# Nanobody design against Arabidopsis SDF2-like protein

The target is stromal cell-derived factor 2-like protein from Arabidopsis thaliana, and the binder is a 119-residue nanobody (VHH).

Target sequence: YTSASAAASGKEGVEITYGSAIKLMHEKTKFRLHSHDVPYGSGSGQQSVTGFPGVVDSNSYWIVKPVPGTTEKQGDAVKSGATIRLQHMKTRKWLHSHLHASPISGNLEVSCFGDDTNSDTGDHWKLIIEGSGKTWKQDQRVRLQHIDTSGYLHSHDKKYQRIAGGQQEVCGIREKKADNIWLAAEGVYLPLNESSK

Starting nanobody: EVQLVESGGGLVQPGRSLTLSCAASGFTVELSRVGWYRQAPGKQRELVAAIEYDKTKYADSVKGRFTISRDNAKNSIYLQMNSLRPEDTALYYCARQLRSGGEFGVVVWGQGTQVTVSS

The site on the target consists mostly of loop residues, including Gln46, Val67, Pro68, His98, Leu99, Ser119, Asp120, His124, Ile147 and Asp148. Strands contribute Thr83, His96 and Phe113, and a helix contributes Thr121. Numbering is sequential along each chain and follows no antibody scheme.

All structures and effects on binding are computed with a model, not measured. Each variant carries one swap and is compared with the incumbent, the best design up to that point.

## 1. Gly101Phe

Gly101 in the binder's CDR3 hydrogen-bonds through its backbone to the target's Gln46 and His98. With phenylalanine here, predicted binding is weaker, and the starting design remains the incumbent. The model cannot place this variant with confidence. The loop may need glycine's small size or flexibility to bring its backbone against the target.

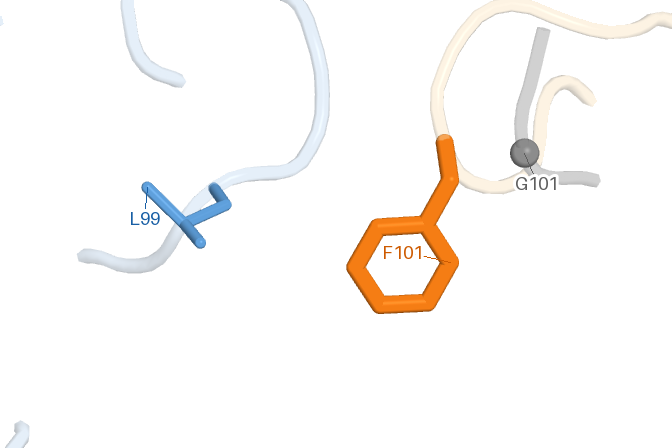
Gly101Phe near target Leu99, with the old binder overlaid on the new pose, the old side chain gray, the new one orange and the target's residues blue. Throughout, dashed lines are the polar contacts of just the one model drawn; the description keeps to bonds found in a majority of the models.

## 2. Leu31Gln

Leu31 in CDR1 rests against the target's Ile147. Glutamine leaves predicted binding about the same, so leucine stays. Gln31 keeps that contact and adds a hydrogen bond to target Thr83, while binder Tyr53 loses touch with target Pro68. The gain and the loss may roughly cancel.

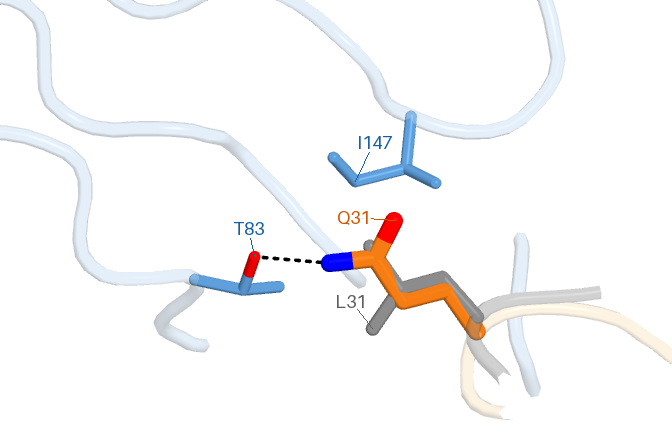
Leu31Gln with target Thr83 and Ile147.

## 3. Glu52Asn

Glu52 in CDR2 lies against the target's Asp120 and Thr121 and hydrogen-bonds to the Thr121 backbone, with its negative charge close to that of Asp120. Predicted binding weakens with asparagine, and the swap is dropped. No reliable pose emerges. Asparagine removes the like-charge pairing, but glutamate apparently contributes more than that repulsion costs.

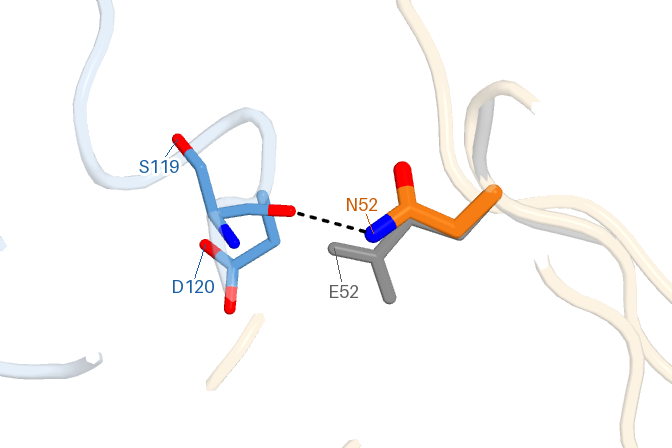
Glu52Asn with target Ser119 and Asp120, the old binder overlaid on the new pose.

## 4. Tyr53His

Tyr53 in CDR2 contacts the target's Val67, Pro68 and His124. The histidine variant has weaker predicted binding and is set aside. Its placement on the target is uncertain. A more polar ring may be a poor partner for the nonpolar surface around target Val67.

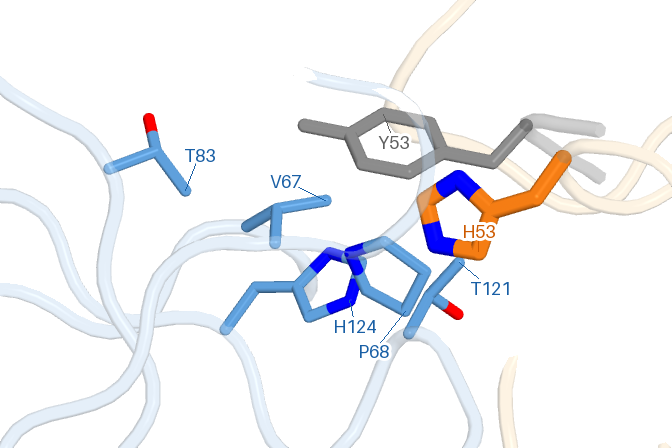
Tyr53His among target Val67, Pro68, Thr83, Thr121 and His124.

## 5. Arg99Tyr

Arg99 in CDR3 forms a salt bridge with the target's Asp120, lies against its His96 and His98, and shares a backbone-to-backbone hydrogen bond with its Leu99. Tyrosine makes predicted binding weaker, so arginine is retained. The model finds no convincing arrangement for the complex. A likely cause is that a neutral ring cannot replace the charge pairing with target Asp120.

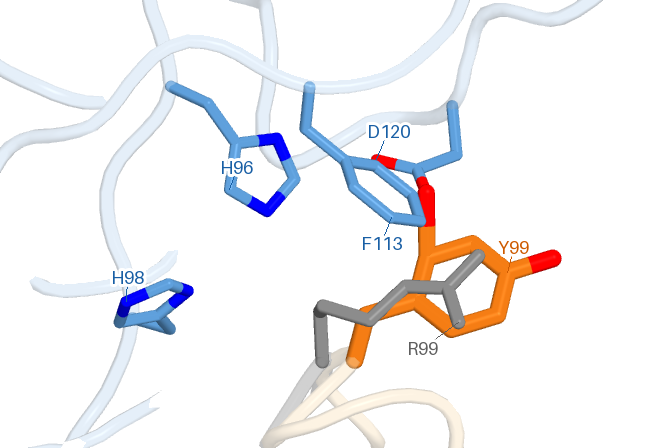
Arg99Tyr with target His96, His98, Phe113 and Asp120.

## 6. Leu98Ile

The binder's Leu98, in CDR3, sits against the target's Leu99 and Asp148. Predicted binding is stronger with isoleucine, and this variant becomes the incumbent.

Ile98 touches the same two residues, and the differences appear around it. Binder Arg96 gains a salt bridge with target Asp148, and binder Ser100 gains a hydrogen bond to the backbone of target Leu99, while binder Leu31 loses contact with target Ile147. Isoleucine branches closer to the backbone than leucine does, which may settle CDR3 into a shape that serves its neighbors better.

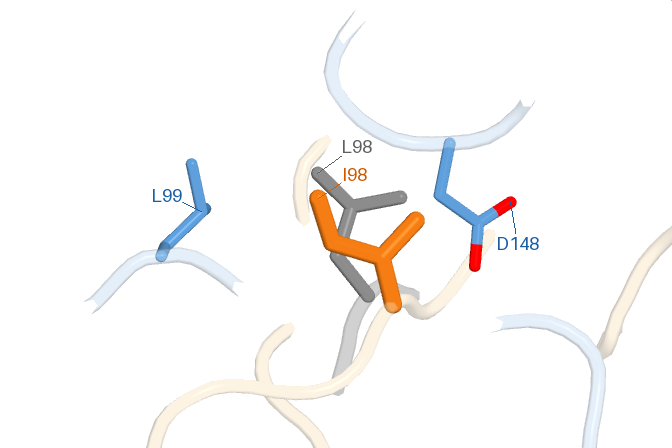
Leu98Ile with target Leu99 and Asp148.

## 7. Tyr53Val

In the new incumbent, Tyr53 touches the target's Val67, Pro68, Asp120 and His124, and hydrogen-bonds to His124. Swapping it for valine strengthens predicted binding, making Leu98Ile + Tyr53Val the incumbent.

Val53 contacts only target Val67. Binder Asp54 now meets target Pro68, binder Leu31 returns to target Ile147, and binder Arg96 trades its salt bridge with target Asp148 for a hydrogen bond to that residue's backbone. Taken with the histidine result, this suggests that a compact nonpolar side chain suits the spot and lets nearby residues approach the target.

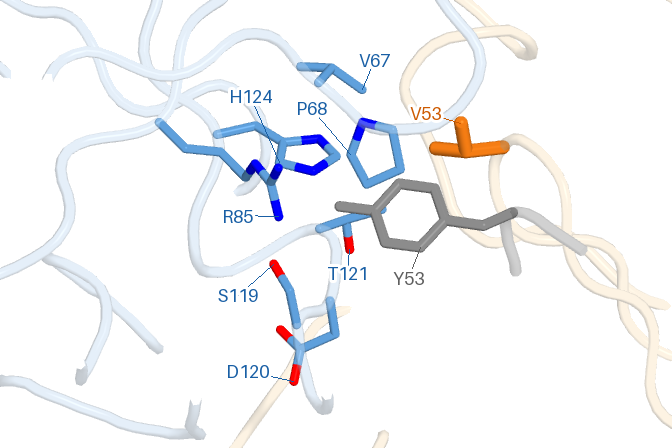
Tyr53Val amid target residues including Val67, Pro68, Asp120 and His124.

## 8. Arg33Trp

Arg33 in CDR1 only grazes the target's Thr121. Predicted binding is far weaker with tryptophan, and the incumbent stands. The variant has no dependable pose. So slight a contact does not explain so large a loss, though arginine might support the neighboring binder loops or supply useful positive charge.

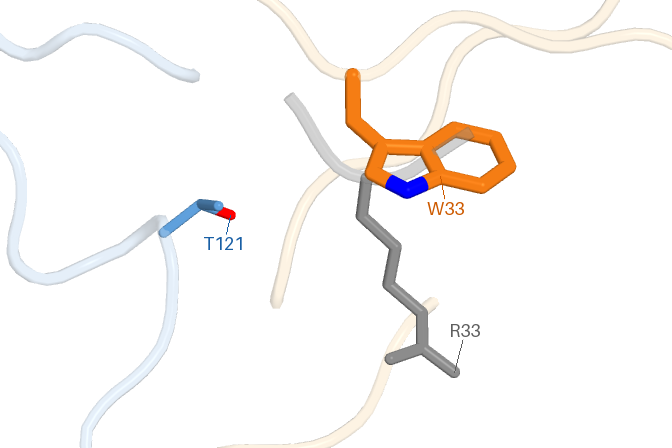
Arg33Trp beside target Thr121.

## 9. Arg96Tyr

Arg96 in CDR3 hydrogen-bonds to the backbone of the target's Asp148. Tyrosine weakens predicted binding sharply and is not kept. The model is unsure where this nanobody sits. A rigid, neutral ring probably cannot reproduce arginine's flexible reach and positive charge beside an acidic residue.

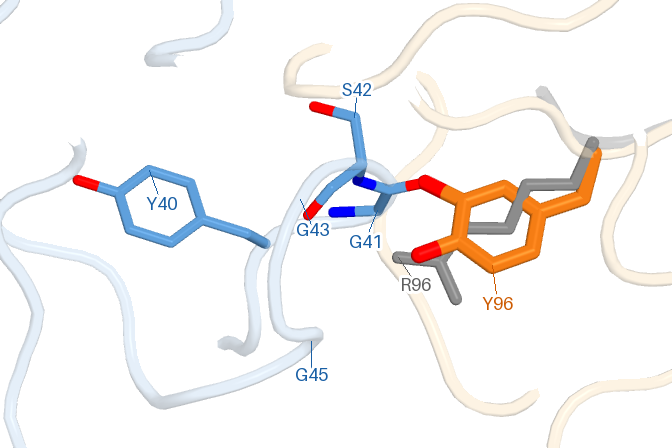
Arg96Tyr with target Tyr40, Gly41, Ser42, Gly43 and Gly45, the old binder overlaid on the new pose.

## 10. Arg99Tyr

This swap is now made on Leu98Ile + Tyr53Val, where Arg99 touches the target's Phe113 as well as its His96, His98, Leu99 and Asp120. Predicted binding comes out far weaker, so Arg99 stays. Again the complex has no trustworthy pose. A loss in both backgrounds supports the idea that the salt bridge to target Asp120 anchors the interface.

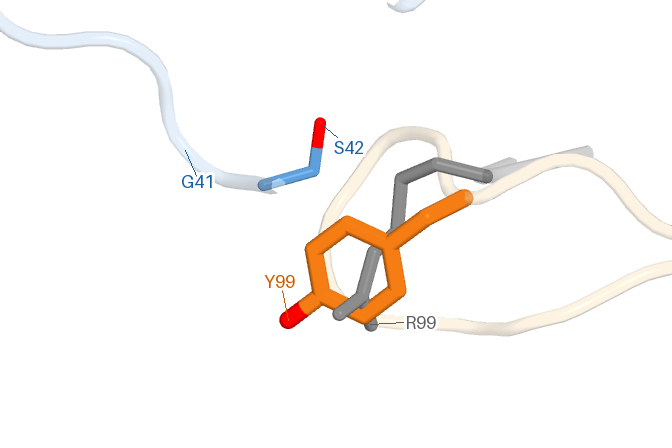
Arg99Tyr with target Gly41 and Ser42, the old binder overlaid on the new pose.

## 11. Arg96Asn

Asparagine replaces the CDR3 arginine that bonds to the backbone of target Asp148. The result is much weaker predicted binding, and the incumbent is unchanged. No clear binding mode is found. Since both a large and a small neutral residue fare badly, the position seems to need arginine's length, its charge or both.

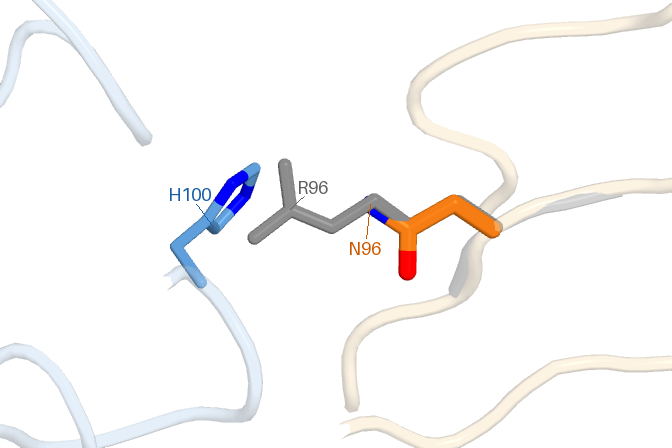
Arg96Asn with target His100, the old binder overlaid on the new pose.

## 12. Glu52His

The incumbent's Glu52 still lies against target Asp120 and Thr121 and bonds to the Thr121 backbone. With histidine, predicted binding is far weaker, and the swap is discarded. The model cannot settle on a pose. The ring differs from glutamate in both shape and charge, and either could upset the fit.

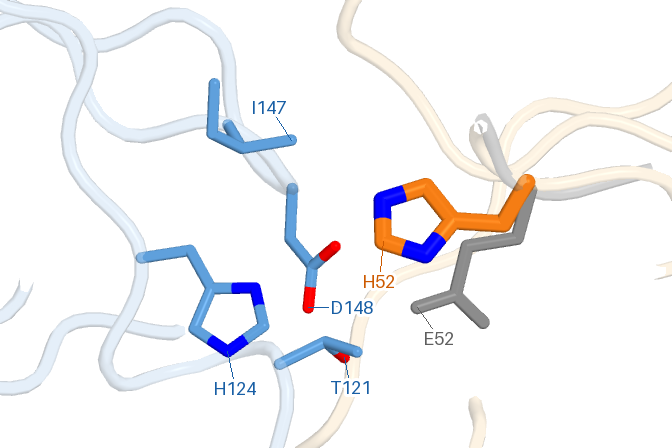
Glu52His with target Thr121, His124, Ile147 and Asp148, the old binder overlaid on the new pose.

## 13. Glu52Gln

This swap turns the carboxylate of binder Glu52, next to target Asp120 and Thr121, into an amide of nearly the same size. Predicted binding weakens greatly, and glutamate remains. The variant's position on the target is unresolved. Asparagine, histidine and glutamine all lack the negative charge, which points to the carboxylate itself as important, although the contacts with the target do not show why.

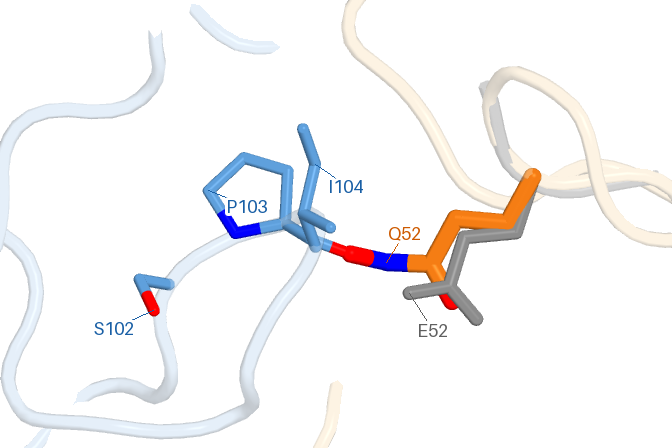
Glu52Gln with target Ser102, Pro103 and Ile104, the old binder overlaid on the new pose.

## 14. Arg33Tyr

Tyrosine takes the place of binder Arg33, which makes only glancing contact with target Thr121. The variant shows much weaker predicted binding and is not carried forward. It yields no credible pose. Like tryptophan, tyrosine adds a rigid ring and removes a charge, so these two swaps cannot separate the effects.

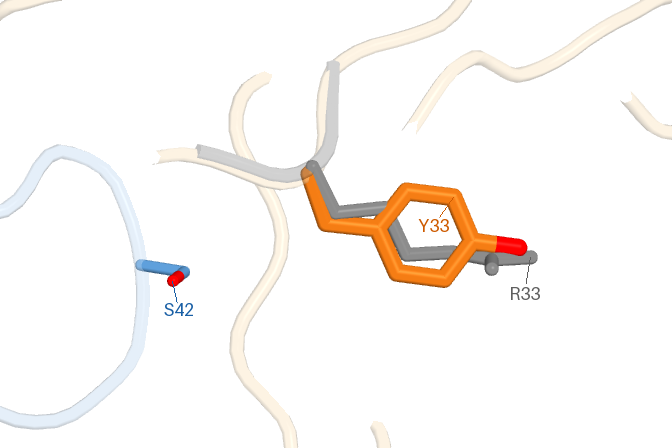
Arg33Tyr with target Ser42, the old binder overlaid on the new pose.

## 15. Arg33Gln

Here the same CDR1 arginine, at the fringe of target Thr121, becomes a flexible, neutral glutamine. Predicted binding is again far weaker, leaving the incumbent in place. The modelled pose is unreliable. Bulk alone cannot account for all three results at this position, so the loss of arginine's charge or of a structural role is the likelier cause.

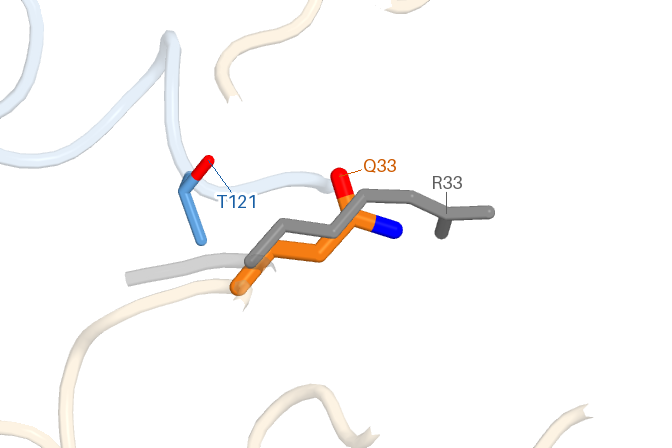
Arg33Gln beside target Thr121.

## 16. Leu31His

Binder Leu31 now rests against both Thr83 and Ile147 of the target. Histidine makes predicted binding much weaker, and leucine is kept. The model offers no firm placement. Glutamine is tolerated in the starting design, so ring shape may matter more than polarity, though the two swaps are made in different backgrounds.

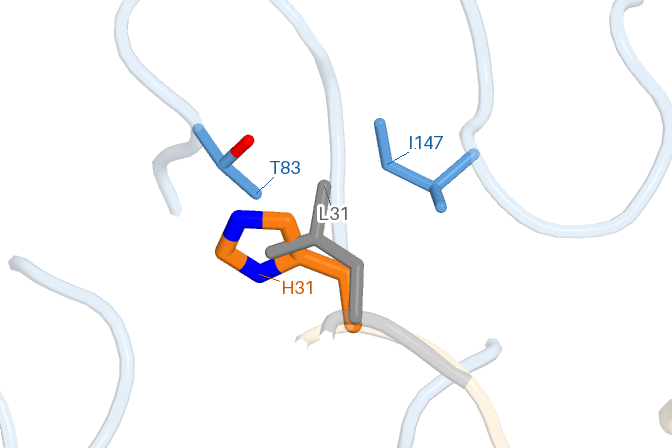
Leu31His with target Thr83 and Ile147.

## 17. Ser100Arg

Ser100 in CDR3 hydrogen-bonds to the backbone of the target's Leu99. Arginine gives stronger predicted binding, and the incumbent becomes Leu98Ile + Tyr53Val + Ser100Arg.

Arg100 lies against target Leu99 in place of the hydrogen bond, and binder Asp54 loses its contact with target Pro68. Arginine's long aliphatic stem may cover the leucine better than serine can. Its charge could also suit a site with acidic residues, but it forms no salt bridge in the model.

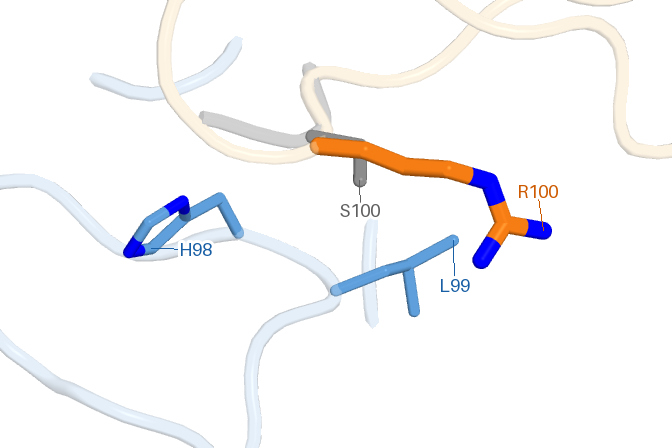
Ser100Arg with target His98 and Leu99.

## 18. Gly102Ser

Gly102 in CDR3 just brushes the target's Gln46. Predicted binding is essentially unchanged with serine, so the incumbent keeps glycine. Ser102 skims target Gln46 and Phe113, while binder Leu31 loses contact with target Ile147 and binder Arg96 loses its hydrogen bond to target Asp148. The position appears to have room for a small side chain without benefiting from it.

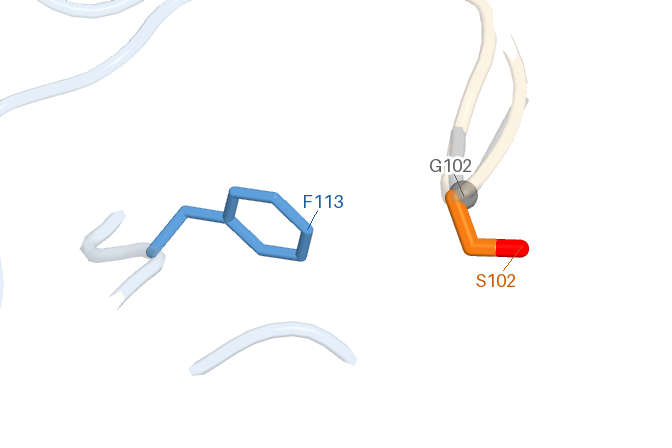
Gly102Ser near target Phe113.

## The final design

The best design overall is Leu98Ile + Tyr53Val + Ser100Arg. Its predicted binding is far stronger than that of the starting nanobody, and the model has moderate confidence in its interface.

Final sequence: EVQLVESGGGLVQPGRSLTLSCAASGFTVELSRVGWYRQAPGKQRELVAAIEVDKTKYADSVKGRFTISRDNAKNSIYLQMNSLRPEDTALYYCARQIRRGGEFGVVVWGQGTQVTVSS

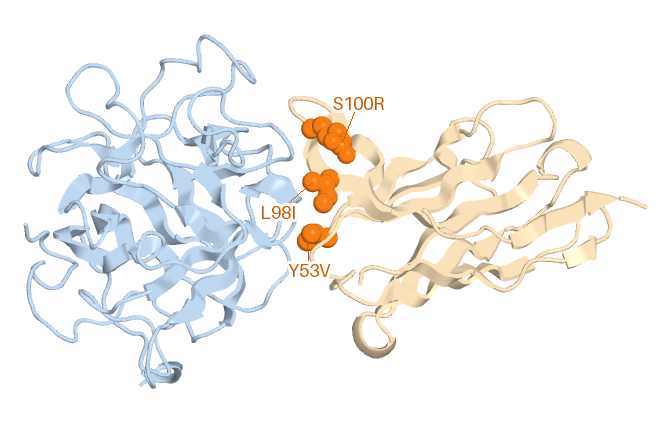
The whole final complex, with the target pale blue, the binder pale orange and the side chains that differ from the start as orange spheres.

## What this target wants from a binder

The predictions favor an interface centered on the target's Leu99 and Asp120 and carried largely by CDR3. Binder Arg99 pairs with target Asp120, lies against target His96 and Phe113, and bonds to the Leu99 backbone. On either side of it, a beta-branched Ile98 and a long Arg100 cover that same target leucine. Binder Arg96 reaches the backbone of target Asp148, and binder Gly101 offers its own backbone to target Gln46 and His98.

In the binder's other loops, the predictions favor glutamate at 52, despite the nearby like charge, and arginine at 33, despite its minimal contact. Position 53 does best with a compact, nonpolar valine, although it is not among the final design's main contacts. Position 31 suits leucine against target Thr83 and Ile147, with glutamine comparable in the starting design. Binder Lys55 and Phe104 also contact the target, at Ser119 and Asp120 respectively, but their importance is untested.

The predictions argue against replacing the binder's Arg33, Glu52, Arg96 or Arg99 with neutral residues, putting histidine at 31 or 53, or adding a bulky ring at 101.